The target is a bacterial DUF1553 domain-containing protein, possibly a single domain of it.

Target sequence: MREGGPTPEDRIVFAFRIATARRPDSHELAVLVKAFRKRLEAYRRDADAAQNLVSVGEAPRDSSLDVVELAAYTIVANIILNLDETITKS

Starting minibinder sequence: SNYYKFLIAILKILEKLLKILEKSHKKVKKLVKKNPKHRRILIIIIFYLLIAIDTTDVLIDLIKGPIKEVAEEEENNQ

A model of the two together, with the target as the first chain:
């Protein structure tokens, strides 16, 4: 199986699977992709904020992702973890 | 239905929470500019505020789908 793939959709599906042990449905995926793109655009307008986030945490040295993309994916990964805690605690 | 009313109540709470979080984020961003000595801790606070904002926004979007479906079913039945 792929480990996230190159597209935002693929990476979000992978992260969701790791967090919840299931695939997101089409509505869940659409909402998460929208959240990613919204945050990505916000960081593109404020690259200093993206750099600040990366410099605070343990930023990976992945040359295939720029700082803005890395910051946006970090936020979305944390959203997925927060959703998993809410859903699985039912 | 009670389920529909429950979802509406949750949506209202989440929208109110989102406004509070957005106000807090704006205030902390101003503090970063004014307080260079505490920049690192303020940036960490901003990070967690952004996670909370985006999680709340996602929850709102996830709830709006079921609410729309219920409203459409009621409209179609009339």
């Amino acid at each position: 199986m792929r480990e996230g793939g190159p597209t935002p959709e693929d990476r979000i599906v992978f992260a969701f699977r790791i967090a919840t042990a299931r695939r997101p449905d089409s509505h869940e995926l659409a909402v998460l992709v929208k959240a990613f793109r919204k945050r990505l655009e916000a960081y593109r307008r404020d690259a200093d904020a993206a750099q600040n986030l990366v410099s605070v945490g343990e930023a990976p040295r992945d040359s295939s992702l720029d700082v803005v993309e890395l910051a946006a994916y970090t936020i979305v990964a944390n959203i997925i973890l927060n959703l998993d805690e809410t859903i699985t605690k039912s | 239905s009670n389920y529909y009313k429950f979802l509406i109540a949750i949506l209202k709470i989440l929208e109110k929470l989102l406004k509070i979080l957005e106000k807090s984020h704006k205030k902390v961003k101003k503090l970063v500019k004014k307080n260079p000595k505490h920049r690192r801790i303020l940036i960490i606070i901003i990070f967690y505020l952004l996670i909370a904002i985006d999680t709340t926004d996602v929850l709102i979007d996830l709830i709006k789908g079921p609410i729309k479906e219920v409203a459409e079913e009621e409209e179609n039945n009339q």

Every structure and binding outcome described here is a computational prediction, not a measurement.

## Mutant 1

After F47N and L50T, both in helix 2, the binder is predicted to bind tighter. Phe47 packs against the target's Leu53, Thr74 and Ile75, whereas Asn47 keeps only Leu53. Leu50 grazes the target's Arg39, Tyr43 and Ile75, while Thr50 rests against Arg39 and Ile75. Binder Ile51 also gains contact with Ile75. Smaller side chains may let the helix sit closer, though neither edit can be credited alone. This mutant becomes the parent.

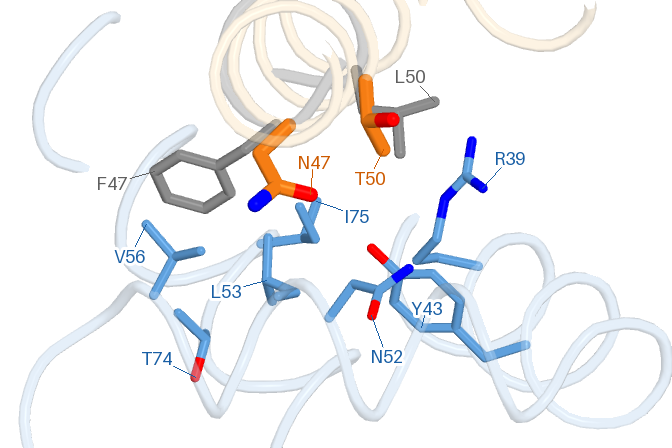
F47N and L50T near target Arg39, Leu53, Thr74 and Ile75, with old side chains gray, new ones orange and target residues blue. Throughout, dashed lines are the polar contacts of just the one model drawn; only those that persist from model to model count as bonds in the text.

## Mutant 2

With I10T, S24L and V32L, predicted affinity is flat. These helix 1 positions make no lasting contact with the target before or after, which probably explains the indifference. The parent is kept.

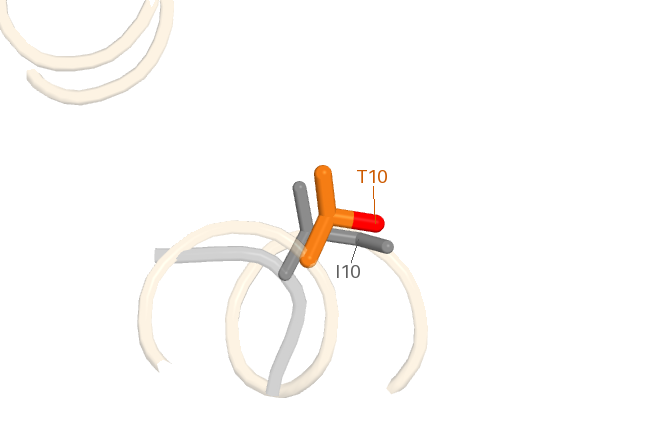
I10T, with no target residue close enough to draw.

## Mutant 3

Once T50D, V58L and L62M are introduced into helix 2, the binder is predicted to bind far more loosely. In the parent, Thr50 contacts the target's Arg39 and Ile75, Val58 its Val31 and Ile79, and Leu62 its Glu28, Val31 and Leu83. The mutant cannot be placed reliably, so its contacts are unknown. A charge beside Ile75 or crowding of the hydrophobic patch could be responsible. The edits are dropped.

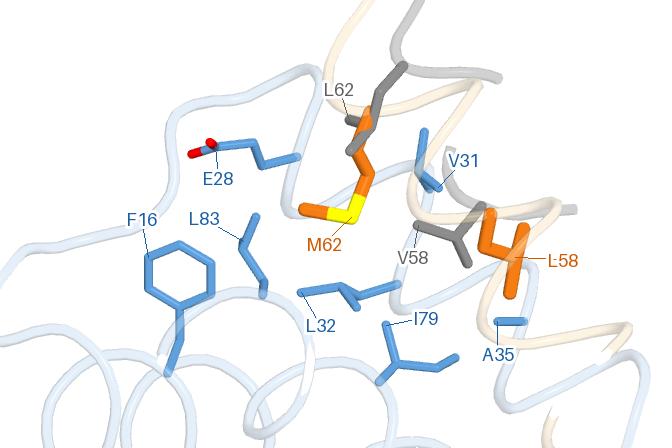
L62M and V58L near target Glu28, Val31, Ile79 and Leu83.

## Mutant 4

After L59R in helix 2, the binder is expected to bind tighter. Leu59 touches only the target's Leu83. Arg59 preserves that packing and adds hydrogen bonds to the target's Thr86 and the backbone of Asn82, against which binder Thr55 now also packs. Arginine seems to suit this site because its hydrocarbon stem can cover the leucine while its tip reaches polar partners. This mutant is the new parent.

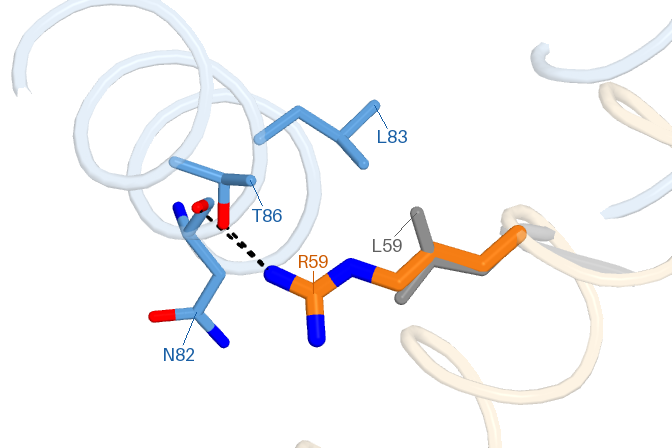
L59R near target Asn82, Leu83 and Thr86.

## Mutant 5

With D54V, T55L and D61F in helix 2, predicted affinity falls sharply. In the parent, Asp54 forms a salt bridge with the target's Arg39 and packs on Ile75 and Ile79, Thr55 hydrogen-bonds to Asn82, and Asp61 pairs with Lys34 while touching Val31. No dependable binding geometry emerges for the mutant. Its nonpolar side chains cannot make those polar bonds, a plausible cause, although the individual costs are unresolved. The parent stands.

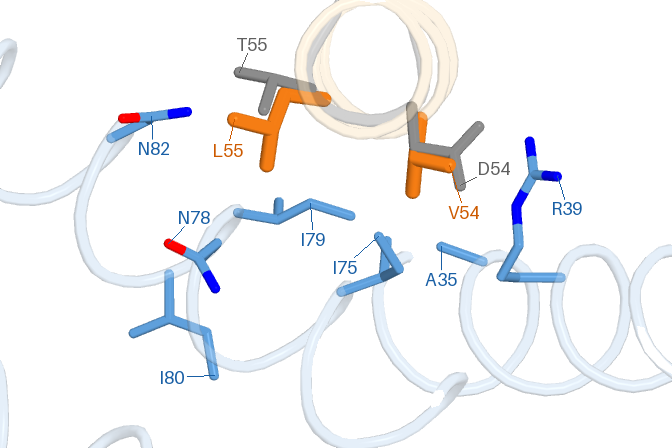
D54V and T55L, with the mutant laid onto the parent's pose, near target Arg39, Ile75, Ile79 and Asn82.

## Mutant 6

Once N35D and D57E are made, the binder is expected to bind about as before. Its loop position 35 has no stable target contact in either form. In helix 2, Glu57 retains the salt bridge of Asp57 with the target's Lys38, whose flexible side chain can presumably accommodate either acid. Neither edit is retained.

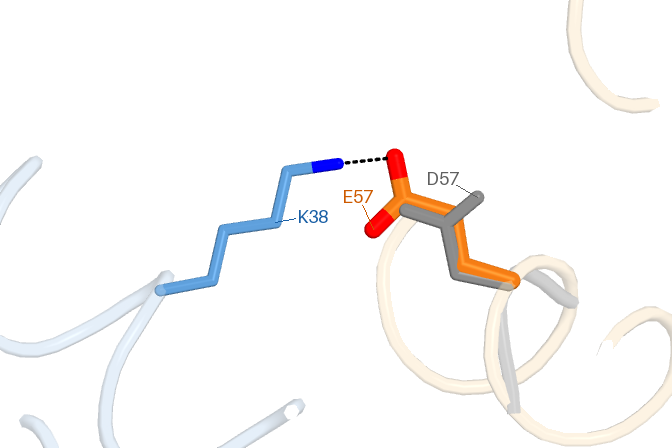
D57E beside target Lys38.

## Mutant 7

After I44V in helix 2, the binder is predicted to bind as before. Both side chains only brush the target's Val56, so the lost methyl group probably contributes little. The parent is unchanged.

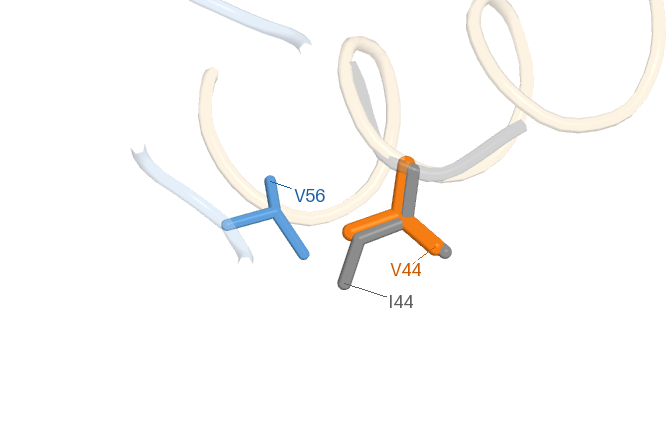
I44V beside target Val56.

## Mutant 8

With L62A in helix 2, predicted affinity is down. Ala62 keeps a backbone hydrogen bond with the target's His27 but gives up the packing of Leu62 against Glu28, Val31 and Leu83. Binder Val58 also loses contact with the target's Leu32. This single edit suggests that the patch needs a side chain large enough to cover it. Leu62 stays.

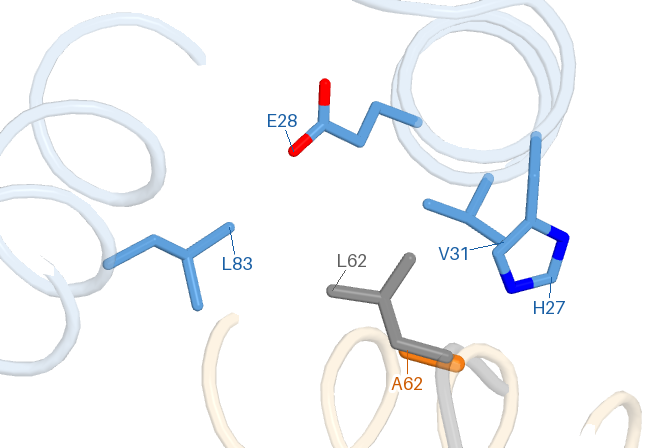
L62A near target His27, Glu28, Val31 and Leu83.

## Mutant 9

Once F6Y, I41K and D57E are introduced, the binder is predicted to bind more tightly. Position 6 in helix 1 and position 41 in helix 2 have no persistent target contact before or after, and Glu57 pairs with the target's Lys38 just as Asp57 does. Elsewhere, binder Asp61 gains a backbone hydrogen bond with the target's His27, while binder Lys29 loses its salt bridge with the target's Asp46. These contacts do not readily explain the gain, and D57E brings none in mutant 6. All three edits pass into the new parent.

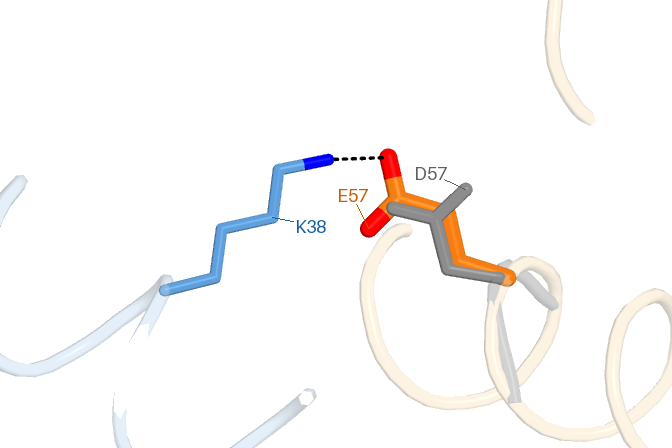
D57E beside target Lys38.

## Mutant 10

After L42Y in helix 2, the binder is expected to bind as before. Neither leucine nor tyrosine engages the target steadily, so the added ring and hydroxyl appear to find no partner there. The edit is not kept.

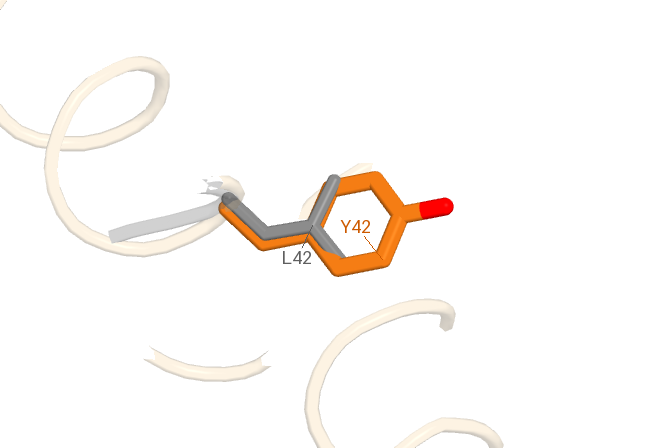
L42Y, with no target residue within drawing range.

## Mutant 11

With E15Q, I44R and I53V, predicted affinity holds level. Position 15 in helix 1 and position 53 in helix 2 lack steady target contacts throughout. Arg44 loses the packing of Ile44 on the target's Val56, suggesting, as mutant 7 does, that this contact is of minor importance. The parent remains.

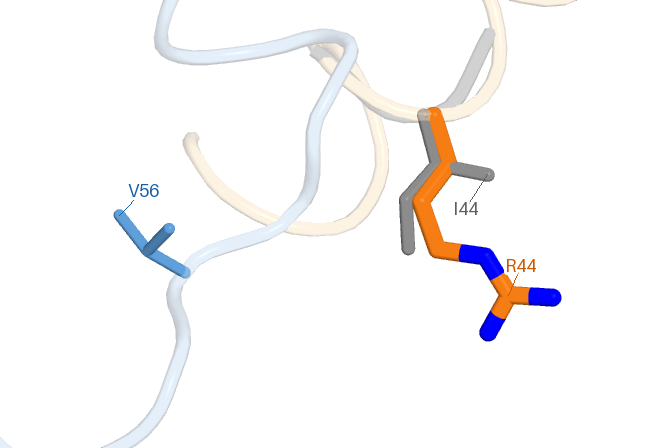
I44R near target Val56.

## Mutant 12

Once I8T, L42Y and A71K are made, the binder is expected to bind much as the parent does. Position 8 in helix 1 and positions 42 and 71 in helix 2 form no lasting target contacts with either set of side chains. None of the edits is carried forward.

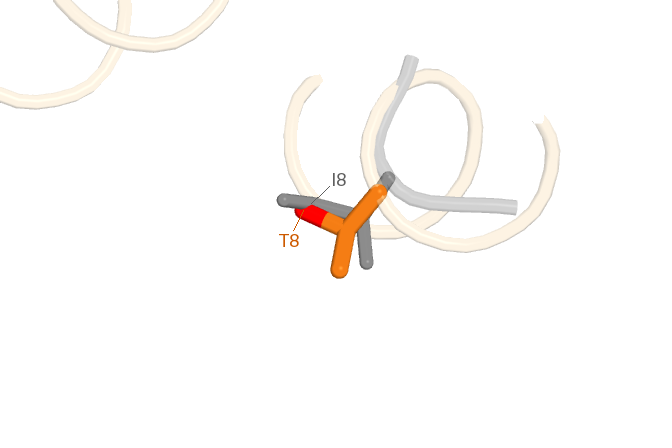
I8T, with no target residue near enough to show.

## Mutant 13

After I51N and L62K in helix 2, the binder is predicted to bind far more loosely. Ile51 packs on the target's Ile75 and Asn78, which Asn51 scarcely reaches. Lys62 keeps the His27 and Val31 contacts and forms a salt bridge with the target's Glu28, but loses Leu83. Binder Val58 also loses the target's Val31 and Leu32, and binder Asp61 its backbone bond with His27. The new charge pair apparently cannot offset weaker packing at two sites, though each edit's share is unknown. The parent is kept.

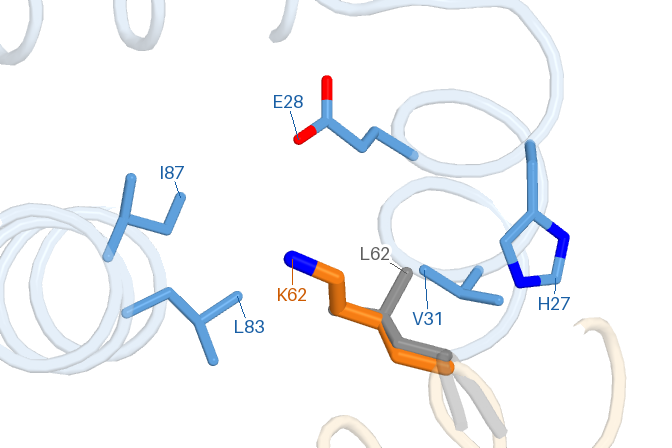
L62K near target His27, Glu28, Val31 and Leu83.

## Mutant 14

With V32K, E57D and N76A, predicted affinity is essentially unchanged. In helix 1, Lys32 skims the target's Asn52, where Val32 has no stable contact. In helix 2, position 76 stays uninvolved and Asp57 maintains the salt bridge with the target's Lys38, again suggesting that either acid serves. The edits are set aside.

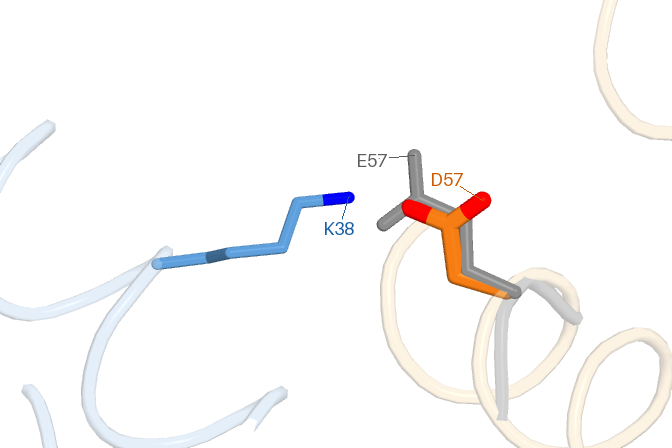
E57D beside target Lys38.

## Mutant 15

Once R40L is placed in helix 2, the binder is predicted to bind about as before. Arg40 has no steady target partner, and Leu40 only grazes the target's Val56. Binder Asp61 loses its backbone hydrogen bond with the target's His27 at no evident cost, so that bond may matter little. The parent stands.

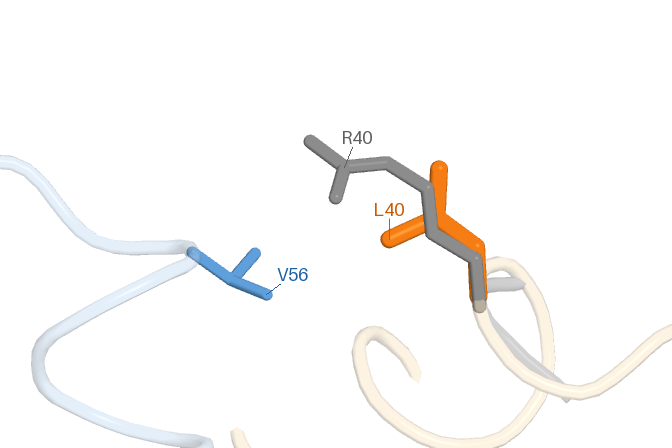
R40L near target Val56.

## Mutant 16

After R39I, I44M and L62Y in helix 2, the binder is expected to bind more loosely. Ile39 loses the faint contact of binder Arg39 with the target's Asn52. Met44 still packs on the target's Val56, and Tyr62 keeps the contacts of Leu62 with His27, Glu28, Val31 and Leu83. Such similar contacts leave the decline unexplained; a poorer fit of the bulky ring is possible, but no mutant isolates it. The edits are discarded.

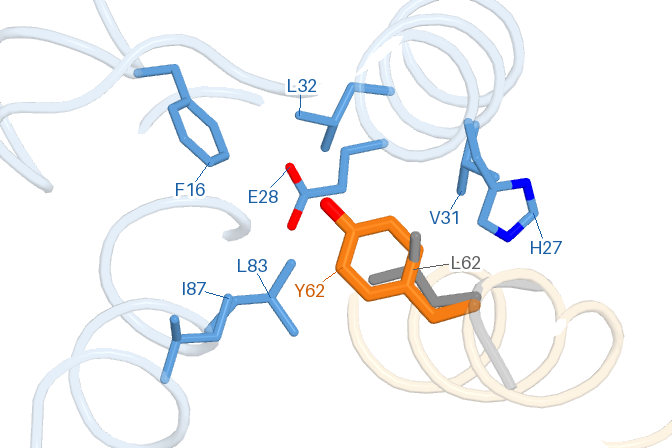
L62Y near target His27, Glu28, Val31 and Leu83.

## Mutant 17

With V32L in helix 1, predicted affinity is flat. As in mutant 2, neither side chain makes sustained contact with the target. The parent is retained.

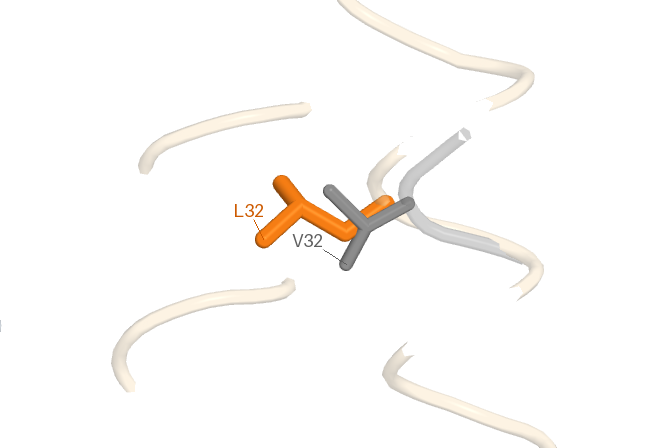
V32L, with no target residue close enough to draw.

## Final design

The best design is mutant 9, which carries F6Y, I41K, F47N, L50T, D57E and L59R. It has a confidently modelled interface and is predicted to bind far more tightly than the starting design.

Final sequence: SNYYKYLIAILKILEKLLKILEKSHKKVKKLVKKNPKHRRKLIIIINYLTIAIDTTEVRIDLIKGPIKEVAEEEENNQ

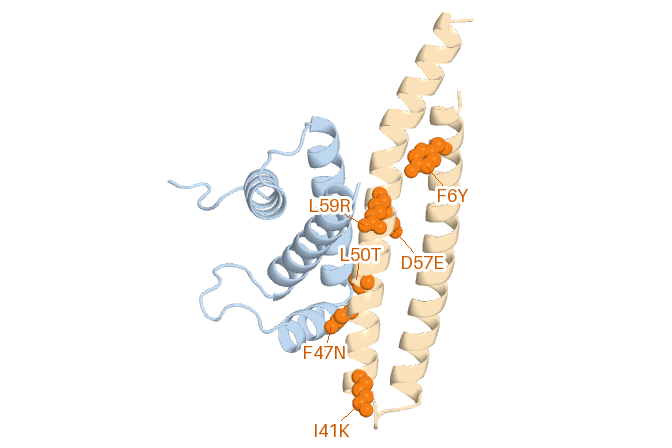
The final complex, with the target pale blue, the binder pale orange and side chains that differ from the start as orange spheres.

The predictions favor a single helix, here helix 2, that matches the target's hydrophobic patches and the charges beside them. Aliphatic binder residues suit the patches: Ile51 on the target's Ile75, Val58 on Val31, Leu32, Ile79 and Leu83, and Leu62 on Val31 and Leu83. Acids at binder positions 54, 57 and 61 meet the target's Arg39, Lys38 and Lys34, respectively, with either aspartate or glutamate serving at 57. Binder Thr55 and Arg59 supply hydrogen bonds around the target's Asn82 and Thr86, and the small polar pair Asn47 and Thr50 is preferred over phenylalanine and leucine.

The predictions argue against shrinking Leu62 and, from combined edits only, against its other tested replacements, polar substitution of Ile51, an acid at 50 with a larger residue at 58, and making positions 54, 55 and 61 nonpolar together. Edits near the target's Val56 or away from the interface mostly leave predicted binding unchanged.